User: What surface of the target does the binder cover?

Reply: In the models, it covers a helical face of a SAV-6107-like HEPN domain-containing protein from Corynebacterium. All structures and binding effects here are computed, not measured.

User: The target sequence is: MNTVVSATTRFARRPQIKHIQMISRASVLLRDASWAYRAGNYSDAVEFSYQAALRTAGAYVAASPIAKRKRLPRSAWDQLSLVDGAGKGWARQFARFSQLRSRLLTGLEVDFEPVDALRLLNLSEQFLDFVESVGLETTVAA

The starting minibinder, 63 residues long, is: MKVTKAEFEEFFELKEILAENGGKDPRKLERYKELQDKIFASGLPYSDLRRYRRAWRRRQARR

This is the structural model for those sequences.
């Protein structure tokens, strides 16, 4: 009969608008990070890049089955690591920048090397591209 | 103020190089900033720049 088709169609639904909004916000943050880096504002470049990565992680988690769990870890990186092997790999890379951001936020006098700002910016862009390409692959079947 | 395909590819390649070497090549850093200025002045939305970067990366992976 036609019940299999109906159930498959119902199961294929995803919250595309929320995912698109998170991706859009991450993109704006990375644009601002790029300008901050250009201007020599490396602390802003780090913060905007890190915030973009957090939004990107949120988008990836929200599209995954773990978003429906009753309890999730507080850390965005711990949540991301639960999604799949790719998520674990990304979370591991961004966890290293947690300490850099924490030192920035506490006002410690840290010489931010331009390399650290550019590395985080580049990594955050790669992560956003990854998450968007996965979403495009599942939705661009037409 | 048209940005050429070659200029986009140079921009993407420079970012990867500079991220790896910490921006310690001042000539490459200066060129990267010049291309960034040209791309931003062109009015290209950042989402389109990301789309071009993804296409470029896919071409690199095919090789």
């Amino acid at each position: 009969m036609n019940t299999v088709v109906s159930a498959t169609t119902r199961f294929a639904r995803r919250p595309q608008i929320k995912h698109i909004q998170m991706i859009s916000r991450a993109s704006v943050l990375l644009r601002d990070a790029s300008w901050a880096y250009r201007a020599g504002n490396y602390s802003d470049a780090v913060e905007f890049s890190y915030q973009a990565a957090l939004r990107t992680a949120g988008a990836y988690v929200a599209a995954s089955p773990i978003a429906k769990r009753k309890r999730l870890p507080r850390s965005a990186w711990d949540q991301l690591s639960l999604v799949d092997g790719a998520g674990k790999g990304w979370a591991r890379q961004f966890a290293r920048f947690s300490q850099l951001r924490s030192r920035l936020l506490t006002g410690l006098e840290v010489d931010f090397e331009p390399v650290d700002a550019l590395r985080l910016l580049n990594l955050s862009e790669q992560f956003l591209d990854f998450v968007e390409s996965v979403g495009l692959e599942t939705t661009v079947a037409a | 103020m048209k940005v050429t395909k070659a200029e986009f590819e140079e921009f993407f390649e420079l970012k990867e190089i500079l991220a790896e070497n910490g921006g310690k090549d001042p000539r490459k850093l200066e060129r990267y900033k010049e291309l960034q200025d040209k791309i931003f002045a062109s009015g290209l939305p950042y989402s389109d720049l990301r789309r071009y970067r993804r296409a470029w990366r896919r071409r690199q992976a095919r090789r």

Which way does affinity move with A19K, in the binder's first helix?

Reply: Downward, by prediction. Neither the starting design nor this mutant settles into a reliable binding position, so contacts cannot explain the drop.

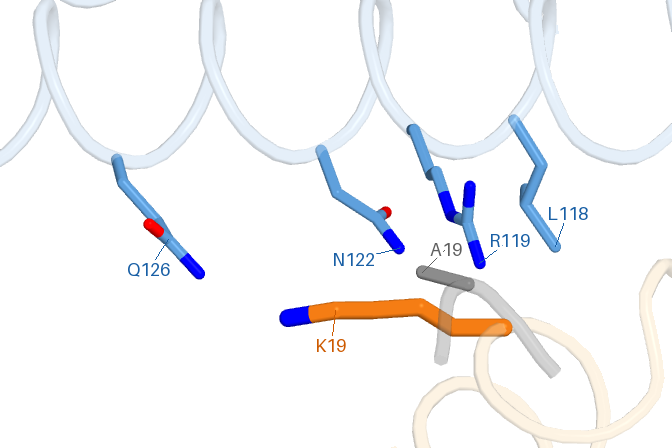
A19K near target L118, R119, N122 and Q126, with the old side chain gray, the new one orange and target residues blue. Dashes in these pictures mark polar contacts in a single prediction; only those that persist from model to model count as bonds in the text.

User: What does A19E do to the strength of the complex?

Reply: Nothing notable is predicted. The binder's placement remains uncertain with this opposite charge, and the starting design stays.

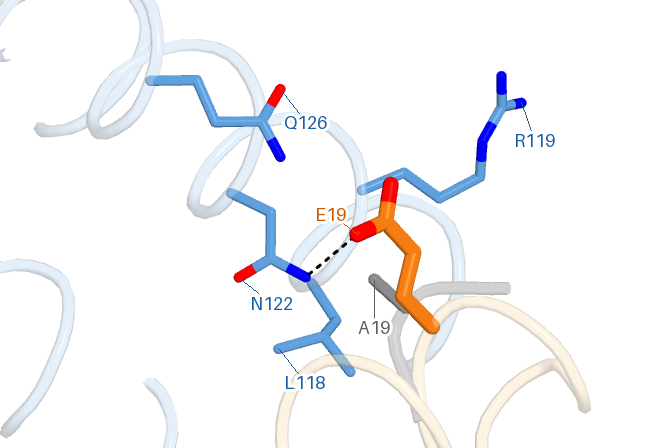
A19E near target L118, R119, N122 and Q126.

User: Does A41D, in the second helix, leave affinity intact?

Reply: Predicted affinity actually rises sharply. The binder now docks convincingly, with D41 forming a salt bridge to target R38. That charge pair, impossible for alanine, probably anchors it. This becomes the best design so far.

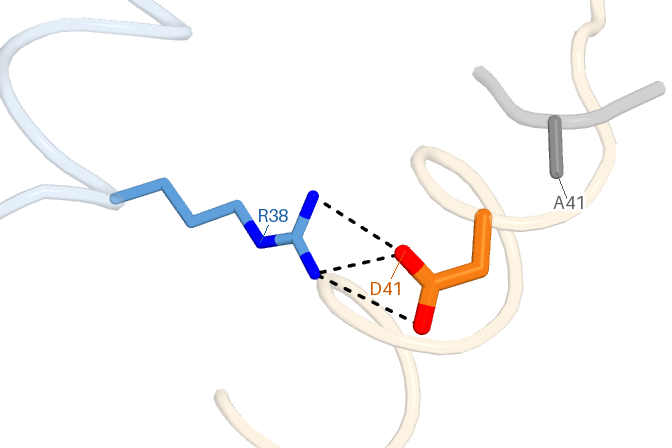
A41D beside target R38.

User: Is A19I an improvement on that?

Reply: Yes, a predicted improvement, and it is carried forward. A19 lies against target R119 and N122, with a backbone hydrogen bond to R119. Isoleucine keeps these and also reaches target L118, plausibly burying more hydrophobic surface. Binder R50 also leaves target S27 and pairs with D129.

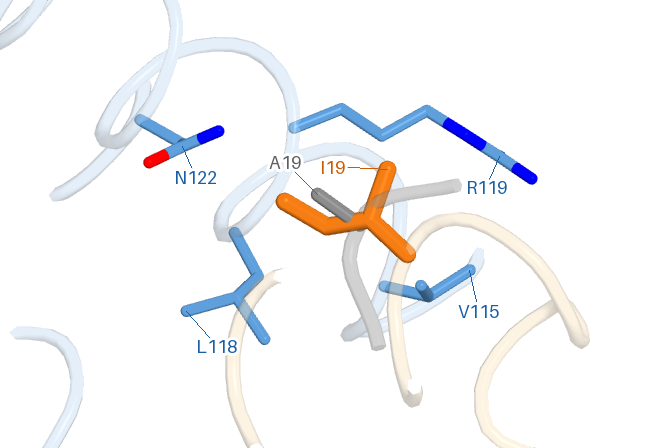
A19I among target V115, L118, R119 and N122.

User: Is Y46F, in the third helix, a poorer binder?

Reply: No, it is predicted to be equivalent, so tyrosine stays. Both rings rest against target L30 and R31. The hydroxyl's hydrogen bond to target E125 disappears, while binder R54 gains a salt bridge to D129. The bond seems dispensable, or its loss is offset.

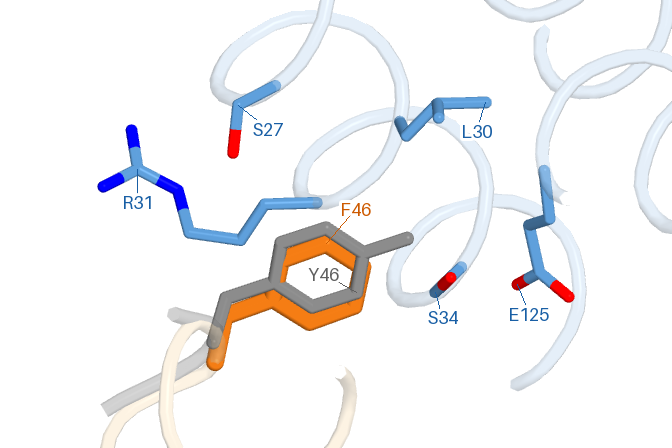
Y46F with target S27, L30, R31, S34 and E125.

User: Which way does affinity move with R54Y?

Reply: It stays about put in the prediction, and arginine is retained. R54, in the third helix, touches target D129 and pairs with E132. Tyrosine gives up that salt bridge but lies along D129 and S133, which may compensate.

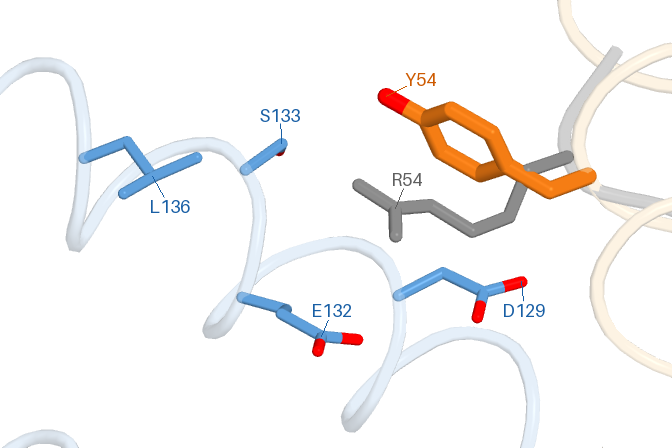
R54Y near target D129, E132, S133 and L136.

User: What does I19Y do to the complex?

Reply: It greatly weakens the modelled complex. Position 19 still touches target R119 but loses its backbone hydrogen bond, along with L118 and N122. Tyrosine instead meets target L123 and hydrogen-bonds to Q93, and binder K15 also leaves L118. The ring appears too bulky for isoleucine's spot, shifting the binder.

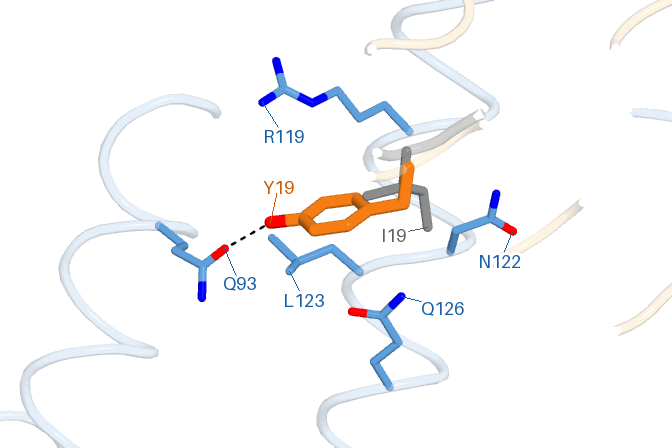
I19Y with target Q93, R119, N122, L123 and Q126, the old binder overlaid on the new pose.

User: Does D37Q leave affinity intact?

Reply: No, predicted affinity drops. Binder D37, a helical turn from D41, also forms a salt bridge with target R38. Glutamine still touches and hydrogen-bonds to that arginine, but a neutral amide seems a poor substitute for the negative charge.

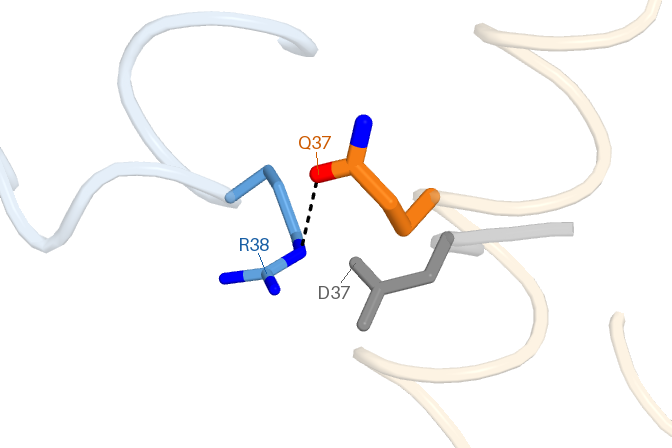
D37Q beside target R38.

User: Is D37W an improvement over the best design so far?

Reply: No, it is a large predicted step backward. Tryptophan leans on target W35 and R38 but forms no salt bridge, and binder F40 loses touch with R38. Crowding on top of the lost charge may explain why it fares worse than glutamine. D37 stays.

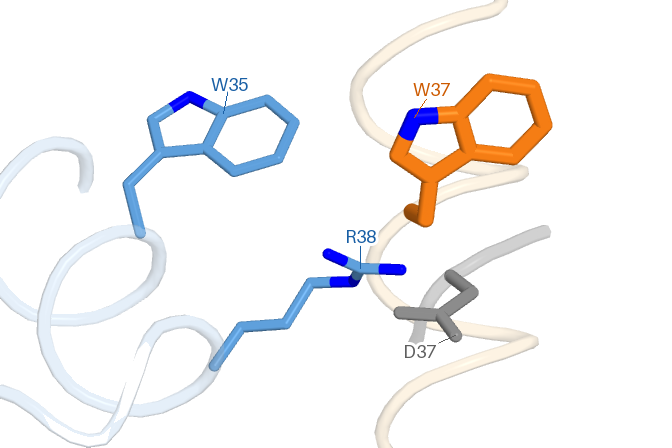
D37W with target W35 and R38.

User: Is Y32Q a poorer binder?

Reply: Yes, far poorer by prediction. Binder Y32, in the second helix, sits against target L118, whereas glutamine only grazes L118 and Y37. A broad aromatic ring probably covers this hydrophobic patch better than a flexible, polar side chain.

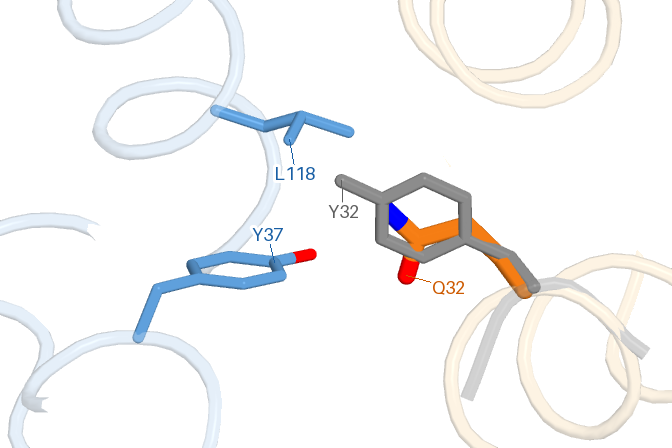
Y32Q near target Y37 and L118.

User: Which way does affinity move with K15T?

Reply: Upward in the prediction, making this the best design so far. K15, in the first helix, touches target L118 and N122 and pairs with E125. Threonine keeps only L118. Binder Y32 moves from L118 to target Y37, and binder R50 reaches E125, while binder R53 and R54 lose salt bridges to D129 and E132. The shorter side chain may let the helices settle better, though the contacts do not clearly explain the gain.

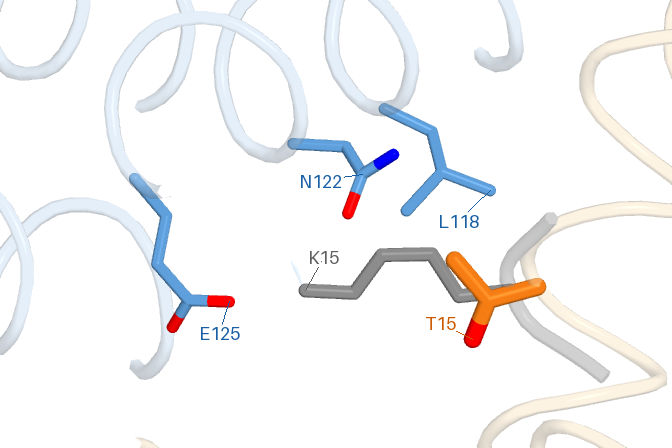
K15T with target L118, N122 and E125.

User: What does K33M do to the complex?

Reply: It weakens it greatly, according to the model. Binder K33, in the second helix, has no lasting contact with the target, and methionine merely brushes target Y37 and R38. The contacts do not account for so large a loss.

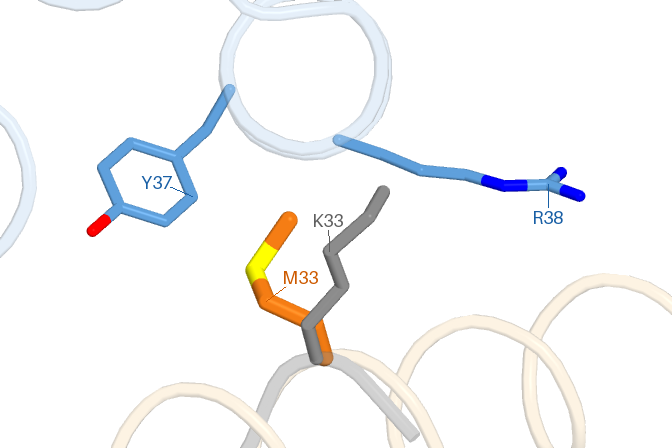
K33M near target Y37 and R38.

User: Does Q36L leave affinity intact?

Reply: No, it is expected to drop. Both side chains lie against target R38, but with leucine, binder L18 and Y32 meet target L118 while T15 leaves it. That rearrangement may be the cost, or a polar amide may better suit the charged surroundings. Q36 stays.

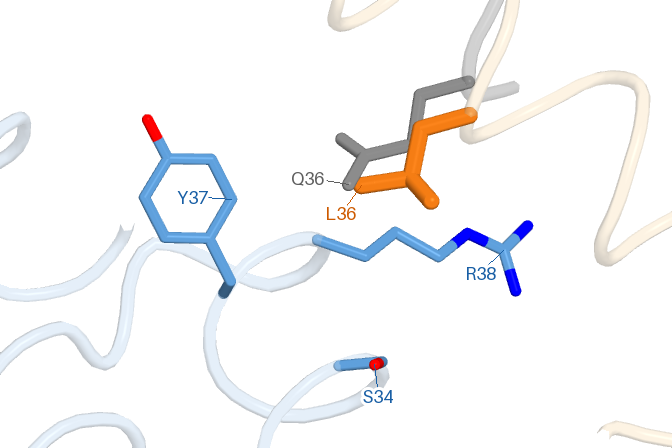
Q36L with target S34, Y37 and R38.

User: Is R50K an improvement?

Reply: No, it is a large step backward in predicted binding. From the third helix, R50 lies against target E125 and L128 and bridges D129 and E132. Lysine keeps L128 and E132 and hydrogen-bonds to target S27, but loses E125 and D129. New salt bridges from binder R53 and R54 do not rescue it. Since the charge is unchanged, arginine's broad guanidinium group, able to span neighbouring acids, probably matters.

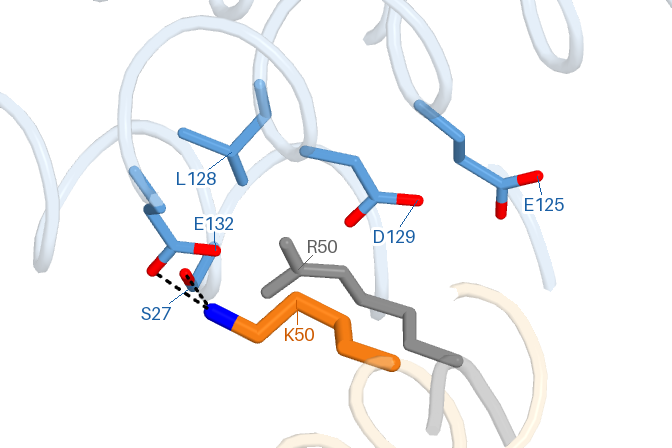
R50K among target S27, E125, L128, D129 and E132.

User: Is D41N a poorer binder?

Reply: Yes, it is predicted to be poorer. Asparagine is nearly aspartate's shape but neutral, and the salt bridge to target R38 gives way to a faint contact with W35. Binder F40 also leaves R38. This suggests that charge is what counts at position 41.

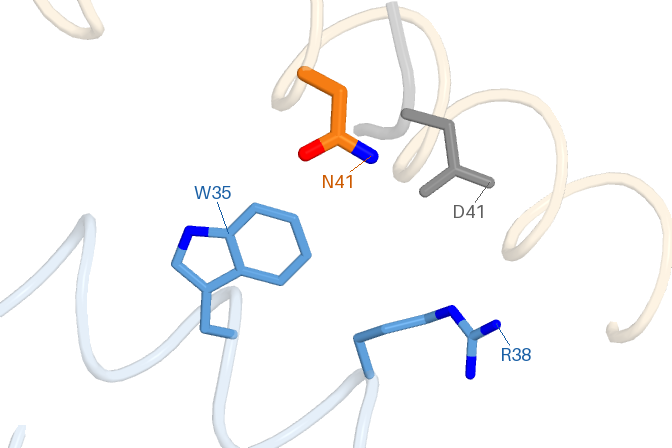
D41N with target W35 and R38.

User: Which way does affinity move with K33Q?

Reply: Essentially nowhere in the prediction, so lysine stays. Neither residue holds a persistent target contact. Losing the charge is thus unlikely to explain the methionine result, and this position may simply prefer a polar residue.

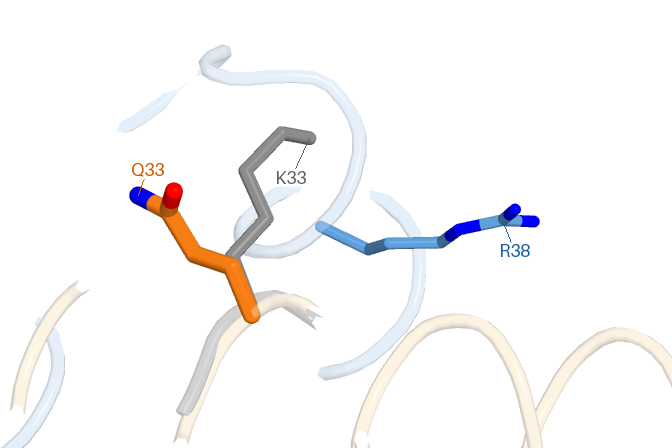
K33Q near target R38.

User: Which design is best overall?

Reply: The one carrying K15T/A19I/A41D, predicted to bind far better than the start and with a confidently modelled interface.

Its sequence is: MKVTKAEFEEFFELTEILIENGGKDPRKLERYKELQDKIFDSGLPYSDLRRYRRAWRRRQARR

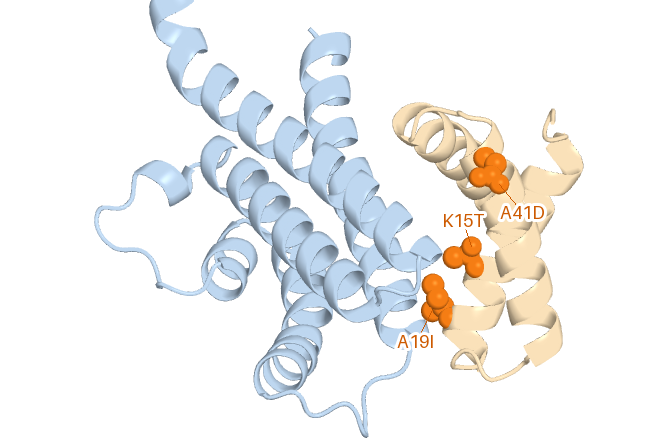
The final complex, with the target pale blue, the binder pale orange and side chains that differ from the start as orange spheres.

User: What does this target want from a binder?

Reply: The predictions favor acids at binder positions 37 and 41 to engage target R38, with glutamine at 36 alongside. Around target L118, they favor isoleucine at 19 and threonine over lysine at 15, with aromatic Y32 by target Y37. Target E125, D129 and E132 are best met by arginine at 50.

Binder F40, against target S34, W35 and R38, and binder R53 and R57, paired with E125 and D129, also line the interface but are untested. Position 46 accepts tyrosine or phenylalanine, and 54 accepts arginine or tyrosine.

The predictions argue against neutralizing either aspartate, large rings at 19 or 37, glutamine at 32, lysine at 50, and the hydrophobic replacements tried at 33 and 36.